# Mutating a nanobody against a TfoX C-terminal domain protein

Our target is a TfoX C-terminal domain-containing protein from Bacteroidota, possibly a single domain of it: MGIVGAHNIGKVLELKLNEVGITTLKELKEMGTEKTFLLLYEKNKNTTRATLLSIEGAIQEIRWHNLDEKRVAELREFYDSVVEKRK

Our starting binder is this nanobody: QVQLVESGGGLVQAGGSLRLSCAASGAFDELKELTWFRQAPGKEREFVAAVLSDFGFTTYLPSVKGRFTISRDNAKNTVYLQMSSLKPEDTAVYYCGGAHDIVGGRPSHYQYWGQGTQVTVSS

Folding the sequences together gives this model.
Amino acid sequence: MGIVGAHNIGKVLELKLNEVGITTLKELKEMGTEKTFLLLYEKNKNTTRATLLSIEGAIQEIRWHNLDEKRVAELREFYDSVVEKRK
Amino acid sequence: QVQLVESGGGLVQAGGSLRLSCAASGAFDELKELTWFRQAPGKEREFVAAVLSDFGFTTYLPSVKGRFTISRDNAKNTVYLQMSSLKPEDTAVYYCGGAHDIVGGRPSHYQYWGQGTQVTVSS
């Protein structure tokens, strides 16, 4: 049972999530958005901010465009801190 | 091999503060994730906070966010949980946990556990 049916998760992202041991929506929810992004980013430094938002949308089971502005701002700040620290 | 020992628990009035410590022996620097869980009587062990070694990233149970701060002191091989604005519902045994990888928030994912330290918040 894969996570392809989750909002915002296409086949490419599903495969990347599988590579880090996340194969179900339950596992994705347990890992959480920020930790999932860090796992993906460790394997591929080109992992994007859009991917971060897609993960959050999948966890909340809504399209990422509908995420609350405050949460989006939090995730953008998180993304910037991760990318800046690694550069 | 890592051993974790919690300390700092006790009795405190609602609104008060308490600082928990988790001292590690052995290969502390090999732990990628350190966590605090808590278990109240009759309940399952509940995630409270985690800190990751690689980025210093911290995450919290929503009900404690803004009141609790997890921190890691690599020089002392110690993880802290600074608790403030304590409420009776924070009463529990607090456990320090550790893992060699970034893991999901279930207790079975952590390889090392301390013995626990009791926190009691009176009204």

The site is mostly helical. On the target, Leu38, Leu39, Phe78 and Val82 offer hydrophobic surface among the charges of Glu30, Glu34, Lys35, Glu42 and Lys85. The nanobody meets them chiefly with its CDR2 and CDR3 loops. We number sequentially along each chain, without an antibody numbering scheme.

Every structure and binding effect here is computed, so take each as a plausible estimate that nobody has measured. We compare each variant with the template, the best design up to that point.

## Arg106Ser

We begin in CDR3, replacing Arg106 with serine. The arginine forms a salt bridge with target Glu30, but also lies near the positive charge of target Lys26.

Computed binding is essentially unchanged, and we keep the template. Serine makes no lasting contact, so losing an attraction and a repulsion together may roughly cancel.

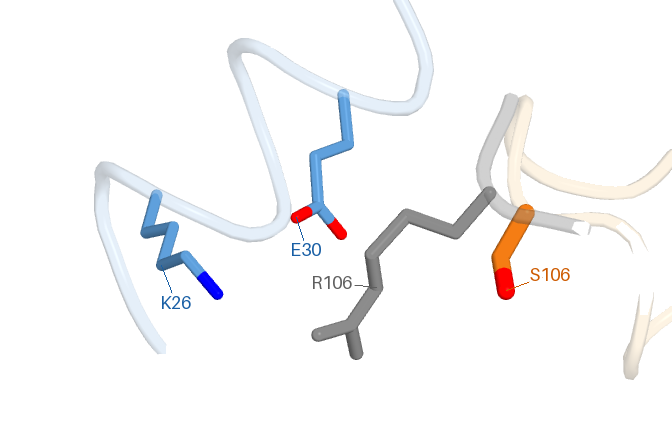
Arg106Ser beside target Lys26 and Glu30, with the old side chain in gray, the new one in orange and target residues in blue. Here and below, any dashes link polar atoms that lie close in one sampled model; the text follows the consensus of the predictions, so the two can differ.

## Phe55Met, Phe57Trp and Val103Met

In CDR2, Phe55 rests against target Leu38, Val82 and Lys85, and Phe57 against Glu34, Leu38 and Phe78. In CDR3, the backbone of Val103 hydrogen-bonds to target Lys35. They become methionine, tryptophan and methionine.

Predicted binding is far weaker, and the nanobody has no reliable placement. With several interface residues changed, we cannot assign the damage.

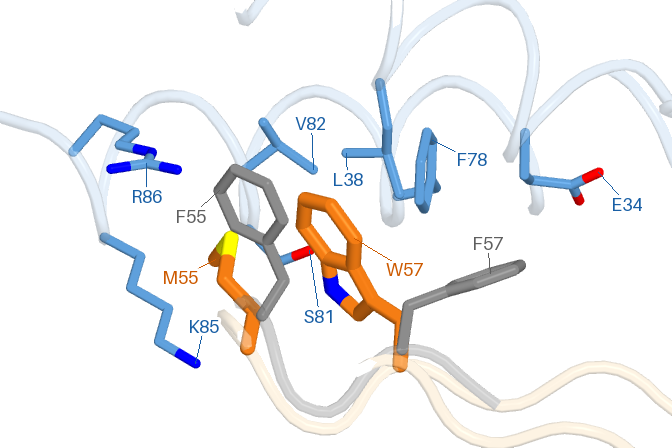
Phe55Met and Phe57Trp, overlaid on the template's pose, near target Glu34, Leu38, Phe78, Val82 and Lys85.

## Gly104Phe

Gly104 in CDR3 only grazes target Glu30, Met31 and Lys35. Here it gains an aromatic ring.

The variant scores level with the template and is set aside. Phenylalanine contacts target Met31, Lys35, Leu38 and Leu39, but the nanobody shifts, and Lys35 loses its salt bridge to binder Glu33 and its hydrogen bond to binder Val103. The gains and losses seem to balance.

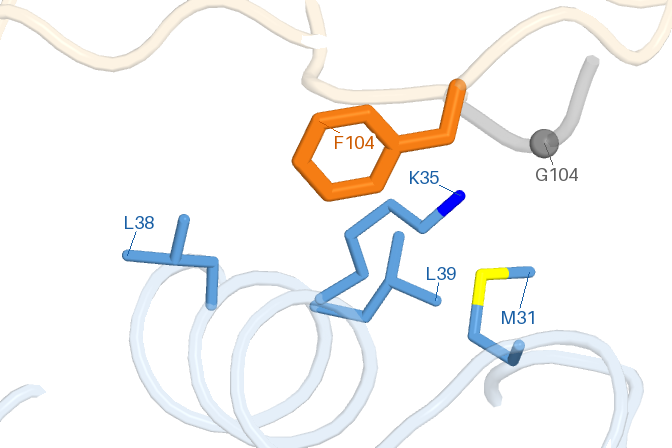
Gly104Phe among target Met31, Lys35, Leu38 and Leu39, with the old binder overlaid on the new pose.

## Phe57Trp

Now Phe57 alone becomes tryptophan, enlarging the ring that lies on target Glu34, Leu38 and Phe78.

Computed binding drops sharply, leaving no trustworthy pose. This mutation suffices to disrupt the modelled complex, perhaps because the larger indole cannot lie where the phenyl ring does.

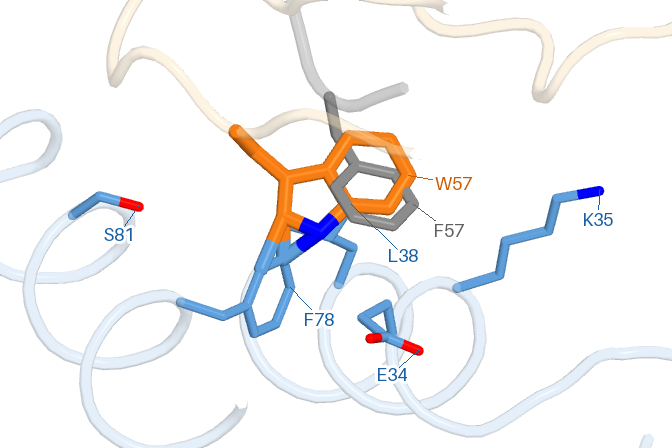
Phe57Trp beside target Glu34, Lys35, Leu38 and Phe78.

## Val103Gln

Binder Val103, whose backbone bonds to target Lys35, becomes the longer, polar glutamine.

This variant is predicted to bind far worse. Its placement is too uncertain to read contacts from, but compact, branched valine may help hold the loop in shape for that backbone bond.

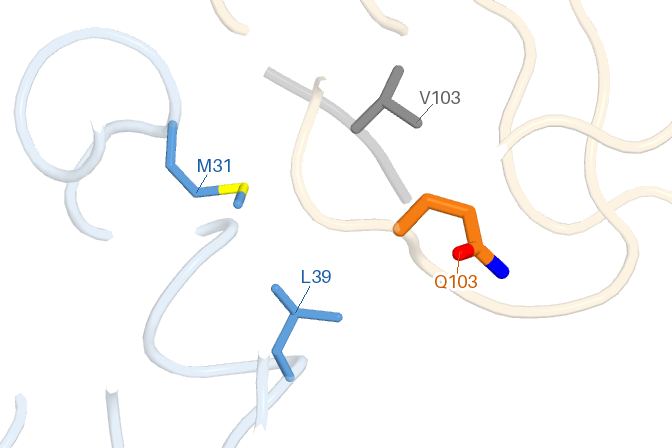
Val103Gln near target Met31 and Leu39.

## Phe55Tyr and Gly104Val

Binder Phe55, on target Leu38, Val82 and Lys85, gains a hydroxyl. Gly104, skimming target Glu30, Met31 and Lys35, becomes valine.

Computed binding goes up, and this becomes our template. Tyr55 keeps target Leu38 and Val82, reaches Arg86 and hydrogen-bonds to Glu42, while Val104 settles against target Gly21 and Met31. Binder Asp54 gains a salt bridge to target Arg86, though Arg106 loses its bridge to Glu30. The new polar bonds and the added hydrophobic contact could both contribute, and we cannot separate them.

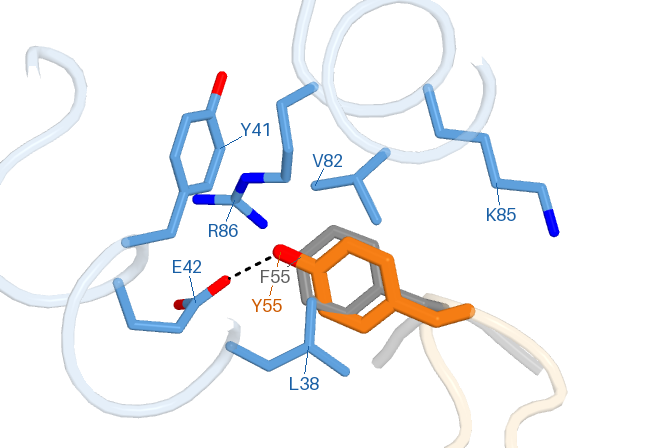
Phe55Tyr with target Leu38, Glu42, Val82, Lys85 and Arg86.

## Leu52Asn, Ile102Leu and Gly105Asn

Leu52 in CDR2 leans on target Lys35 and Leu38. In CDR3, Ile102 touches those plus Leu39 and Glu42, while Gly105 brushes target Met31 and Lys35. They become asparagine, leucine and asparagine.

Predicted binding holds steady, so the template stands. Asn105 hydrogen-bonds to target Lys35 and the Glu30 backbone, and Leu102 keeps most of the old packing, but Asn52 hardly reaches the target. One loop may gain what the other loses.

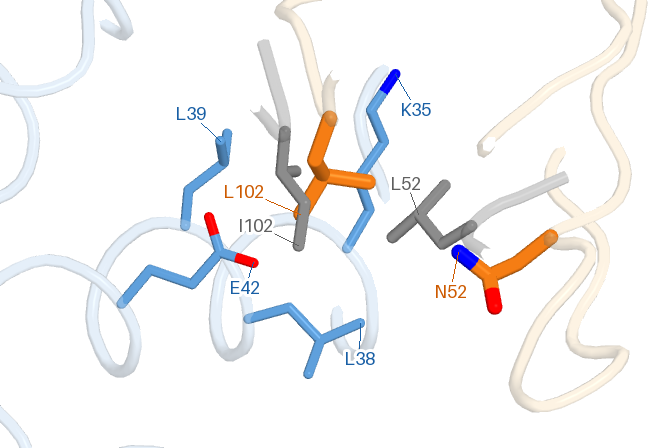
Ile102Leu and Leu52Asn against target Lys35, Leu38, Leu39 and Glu42.

## Leu52Val and Gly56Asp

This time Leu52, on target Lys35 and Leu38, shortens to valine. Nearby Gly56, just within reach of target Lys85, becomes aspartate.

The pair is expected to reduce affinity. Asp56 forms a salt bridge with Lys85, but Val52 loses touch with the target, and binder Glu33 and Ile102 let go of target Lys35. Loosening around that lysine may outweigh the new bridge.

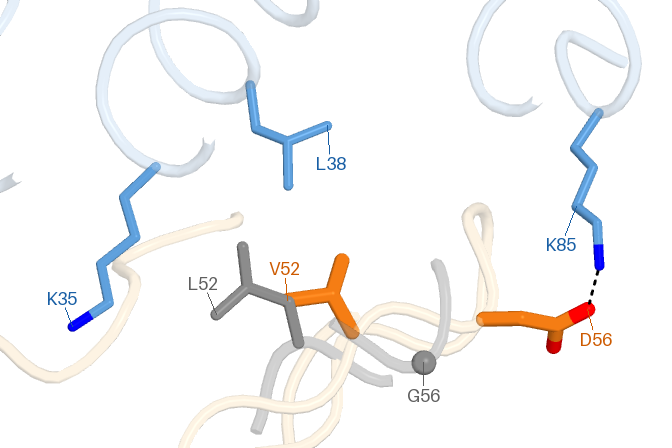
Leu52Val and Gly56Asp with target Lys35, Leu38 and Lys85.

## Gly56Asp and Val104Pro

Gly56, at the fringe of target Lys85, again becomes aspartate. With it, proline replaces Val104, which sits on target Gly21 and Met31.

Computed binding hardly moves, and neither mutation is kept. Both new residues touch the target only lightly and some neighbouring contacts disappear, so the contacts do not explain the tie.

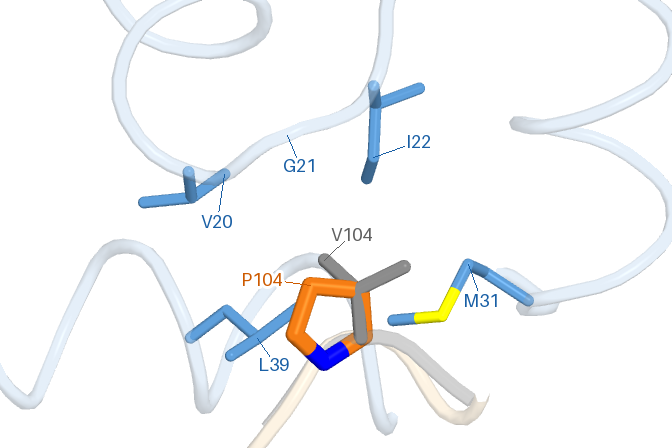
Val104Pro near target Val20, Gly21, Met31 and Leu39.

## Phe57Ser, Val103Pro and Arg106Thr

In this template, Phe57 covers target Glu34, Lys35 and Leu38, Val103 bonds to Lys35, and Arg106 engages target Glu27 and the Gly21 backbone. They become serine, proline and threonine.

The variant scores far below the template, with no dependable pose. Serine removes an aromatic surface and proline constrains a bonding stretch of backbone. Either could hurt, as could losing the arginine.

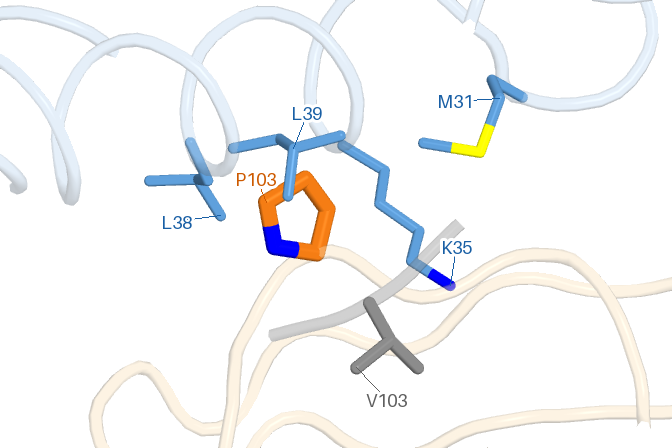
Val103Pro, overlaid on the template's pose, with target Met31, Lys35, Leu38 and Leu39.

## Gly105Pro

Binder Gly105 makes only glancing contact with target Met31 and Lys35. We now see proline in its place.

Predicted binding is stronger, and Pro105 joins the template. Its ring lies against target Glu30 and Met31, and binder Arg106 regains its salt bridge to Glu30, although contacts with target Gly21 and the bridge to Arg86 go. Proline plausibly adds packing while stiffening a flexible loop.

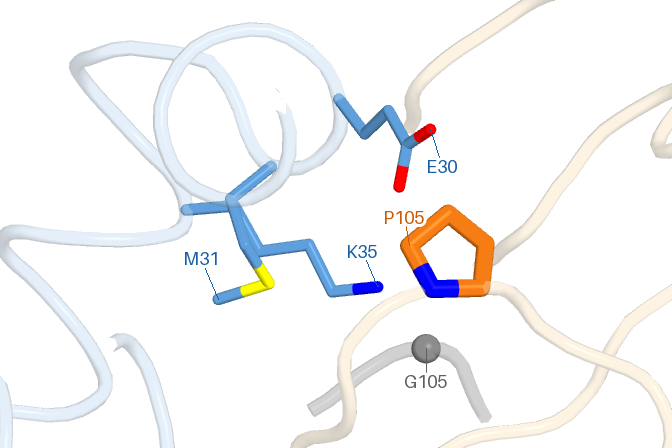
Gly105Pro beside target Glu30, Met31 and Lys35.

## Val104Ser and Pro105Asp

Val104 now touches target Glu27 and Met31, and Pro105 touches Glu30 and Met31. They turn into serine and aspartate.

Computed binding goes down. Ser104 still contacts Met31, but Asp105 scarcely meets Glu30, whose negative charge may repel it. Over in CDR2, Leu52 and Phe57 lose packing too, suggesting that the disturbance spreads across the interface.

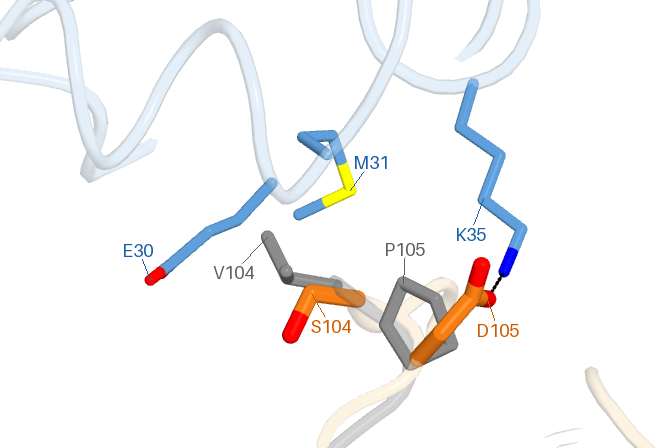
Val104Ser and Pro105Asp near target Glu30, Met31 and Lys35, with the old binder overlaid on the new pose.

## Val104Pro

Proline alone replaces Val104, on target Glu27 and Met31, giving CDR3 consecutive prolines.

This variant is predicted to bind worse. Pro104 contacts target Glu30 and Met31, but binder Leu52 and Phe57 again lose packing. The same mutation is tolerated in the earlier variant with Gly105 and Asp56, so adjacent prolines may restrict the loop too much.

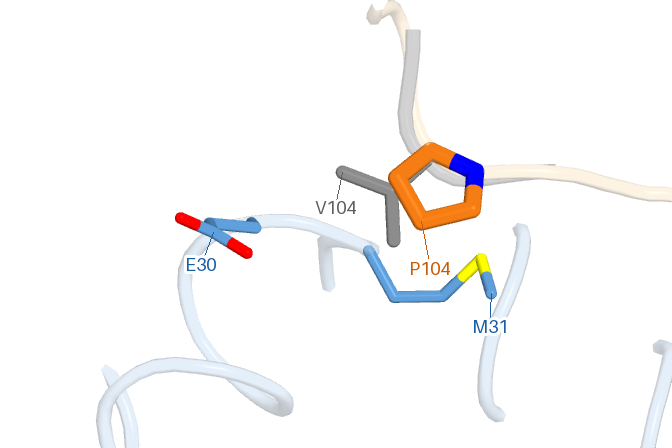
Val104Pro with target Glu30 and Met31, the old binder overlaid on the new pose.

## Leu52Tyr and Tyr55Phe

Binder Leu52, against target Lys35, grows to tyrosine. Tyr55, on target Leu38 and Val82, returns to phenylalanine.

Together they are expected to reduce affinity greatly. Both positions keep their partners, and only binder Phe57's contact with Lys35 is lost, which hardly explains so large a fall. Crowding at 52 and the missing hydroxyl at 55 are both candidates.

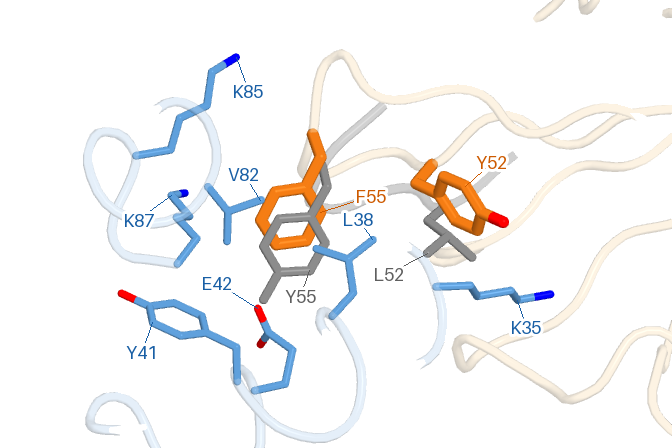
Leu52Tyr and Tyr55Phe with target Lys35, Leu38, Glu42 and Val82.

## Asp29Ser, Gly56Asp and Ser108Glu

Asp29 in CDR1 loses its charge, while Gly56 in CDR2 and Ser108 in CDR3 become acidic. None of the old residues holds a steady contact with the target.

The variant scores above the template, and we carry all three mutations forward. Asp56 only brushes target Lys85 and the others stay clear, so contacts offer little explanation. Longer-range electrostatics or loop shape might be responsible.

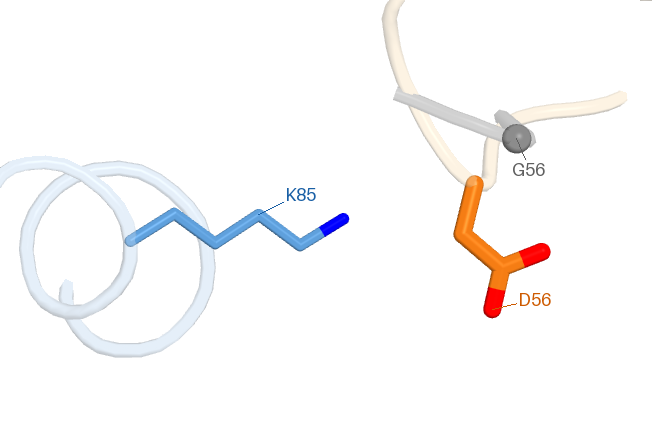
Gly56Asp near target Lys85.

## Leu52Phe

Leu52, now only lightly touching target Lys35 and Leu38, becomes phenylalanine.

Predicted binding is much weaker, even though the ring rests on Lys35. The contacts do not show why. Still, both variants with an aromatic residue here fare badly, which suggests limited room.

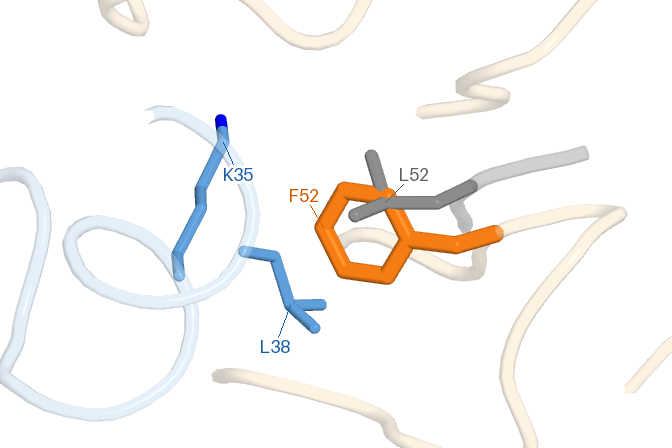
Leu52Phe beside target Lys35 and Leu38.

## Val104Pro, Pro105Lys and Gln111Ser

In CDR3, Val104 touches target Met31, Pro105 touches Glu30 and Met31, and Gln111 has no stable partner on the target. They become proline, lysine and serine.

The variant scores below the template. Pro104 contacts target Met31 and Leu39, Lys105 hydrogen-bonds to the backbone of Glu30 and Met31, and Ser111 remains uninvolved. However, binder Arg106 loses its salt bridge to target Glu27. The new bonds may not repay that loss and the removal of proline from 105.

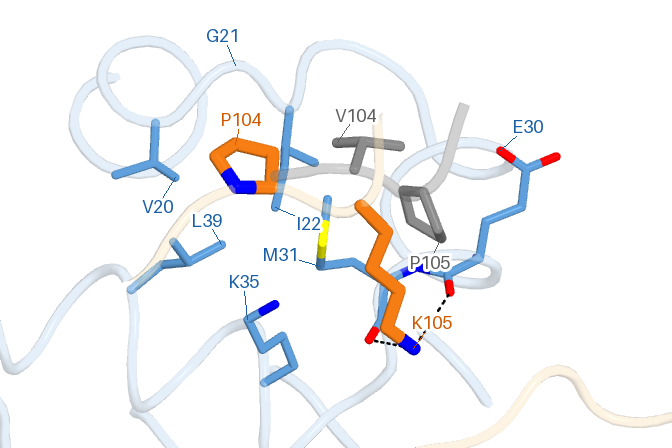
Val104Pro and Pro105Lys among target Gly21, Glu30, Met31, Lys35 and Leu39.

## What this target wants

The best design overall carries Asp29Ser, Phe55Tyr, Gly56Asp, Gly104Val, Gly105Pro and Ser108Glu: QVQLVESGGGLVQAGGSLRLSCAASGAFSELKELTWFRQAPGKEREFVAAVLSDYDFTTYLPSVKGRFTISRDNAKNTVYLQMSSLKPEDTAVYYCGGAHDIVVPRPEHYQYWGQGTQVTVSS

It is predicted to bind far better than the starting nanobody, and its interface is modelled with confidence.

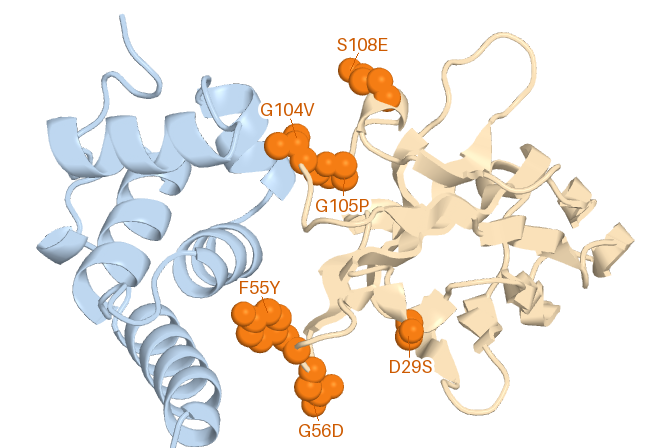
The final complex, with the target in pale blue, the binder in pale orange and the mutated side chains as orange spheres.

The predictions favor a binder that covers target Leu38 and its hydrophobic neighbours with Tyr55, Phe57 and an aliphatic residue at 102. They favor holding target Lys35 through the charge of Glu33 and the backbone of Val103. Against target Met31, they prefer compact nonpolar residues, valine at 104 followed by proline at 105.

Charges complete the edges, with binder Lys32 pairing with target Glu42, and Arg106 with Glu27 and Glu30, although that arginine is dispensable in the starting design. Ser29, Asp56 and Glu108 are favored only as a group.

The predictions argue against aromatic residues at 52, tryptophan at 57, glutamine at 103, and either paired prolines or serine with aspartate at 104 and 105. Added contacts alone do not ensure stronger predicted binding, especially when the grip on target Lys35 and Leu38 loosens in exchange.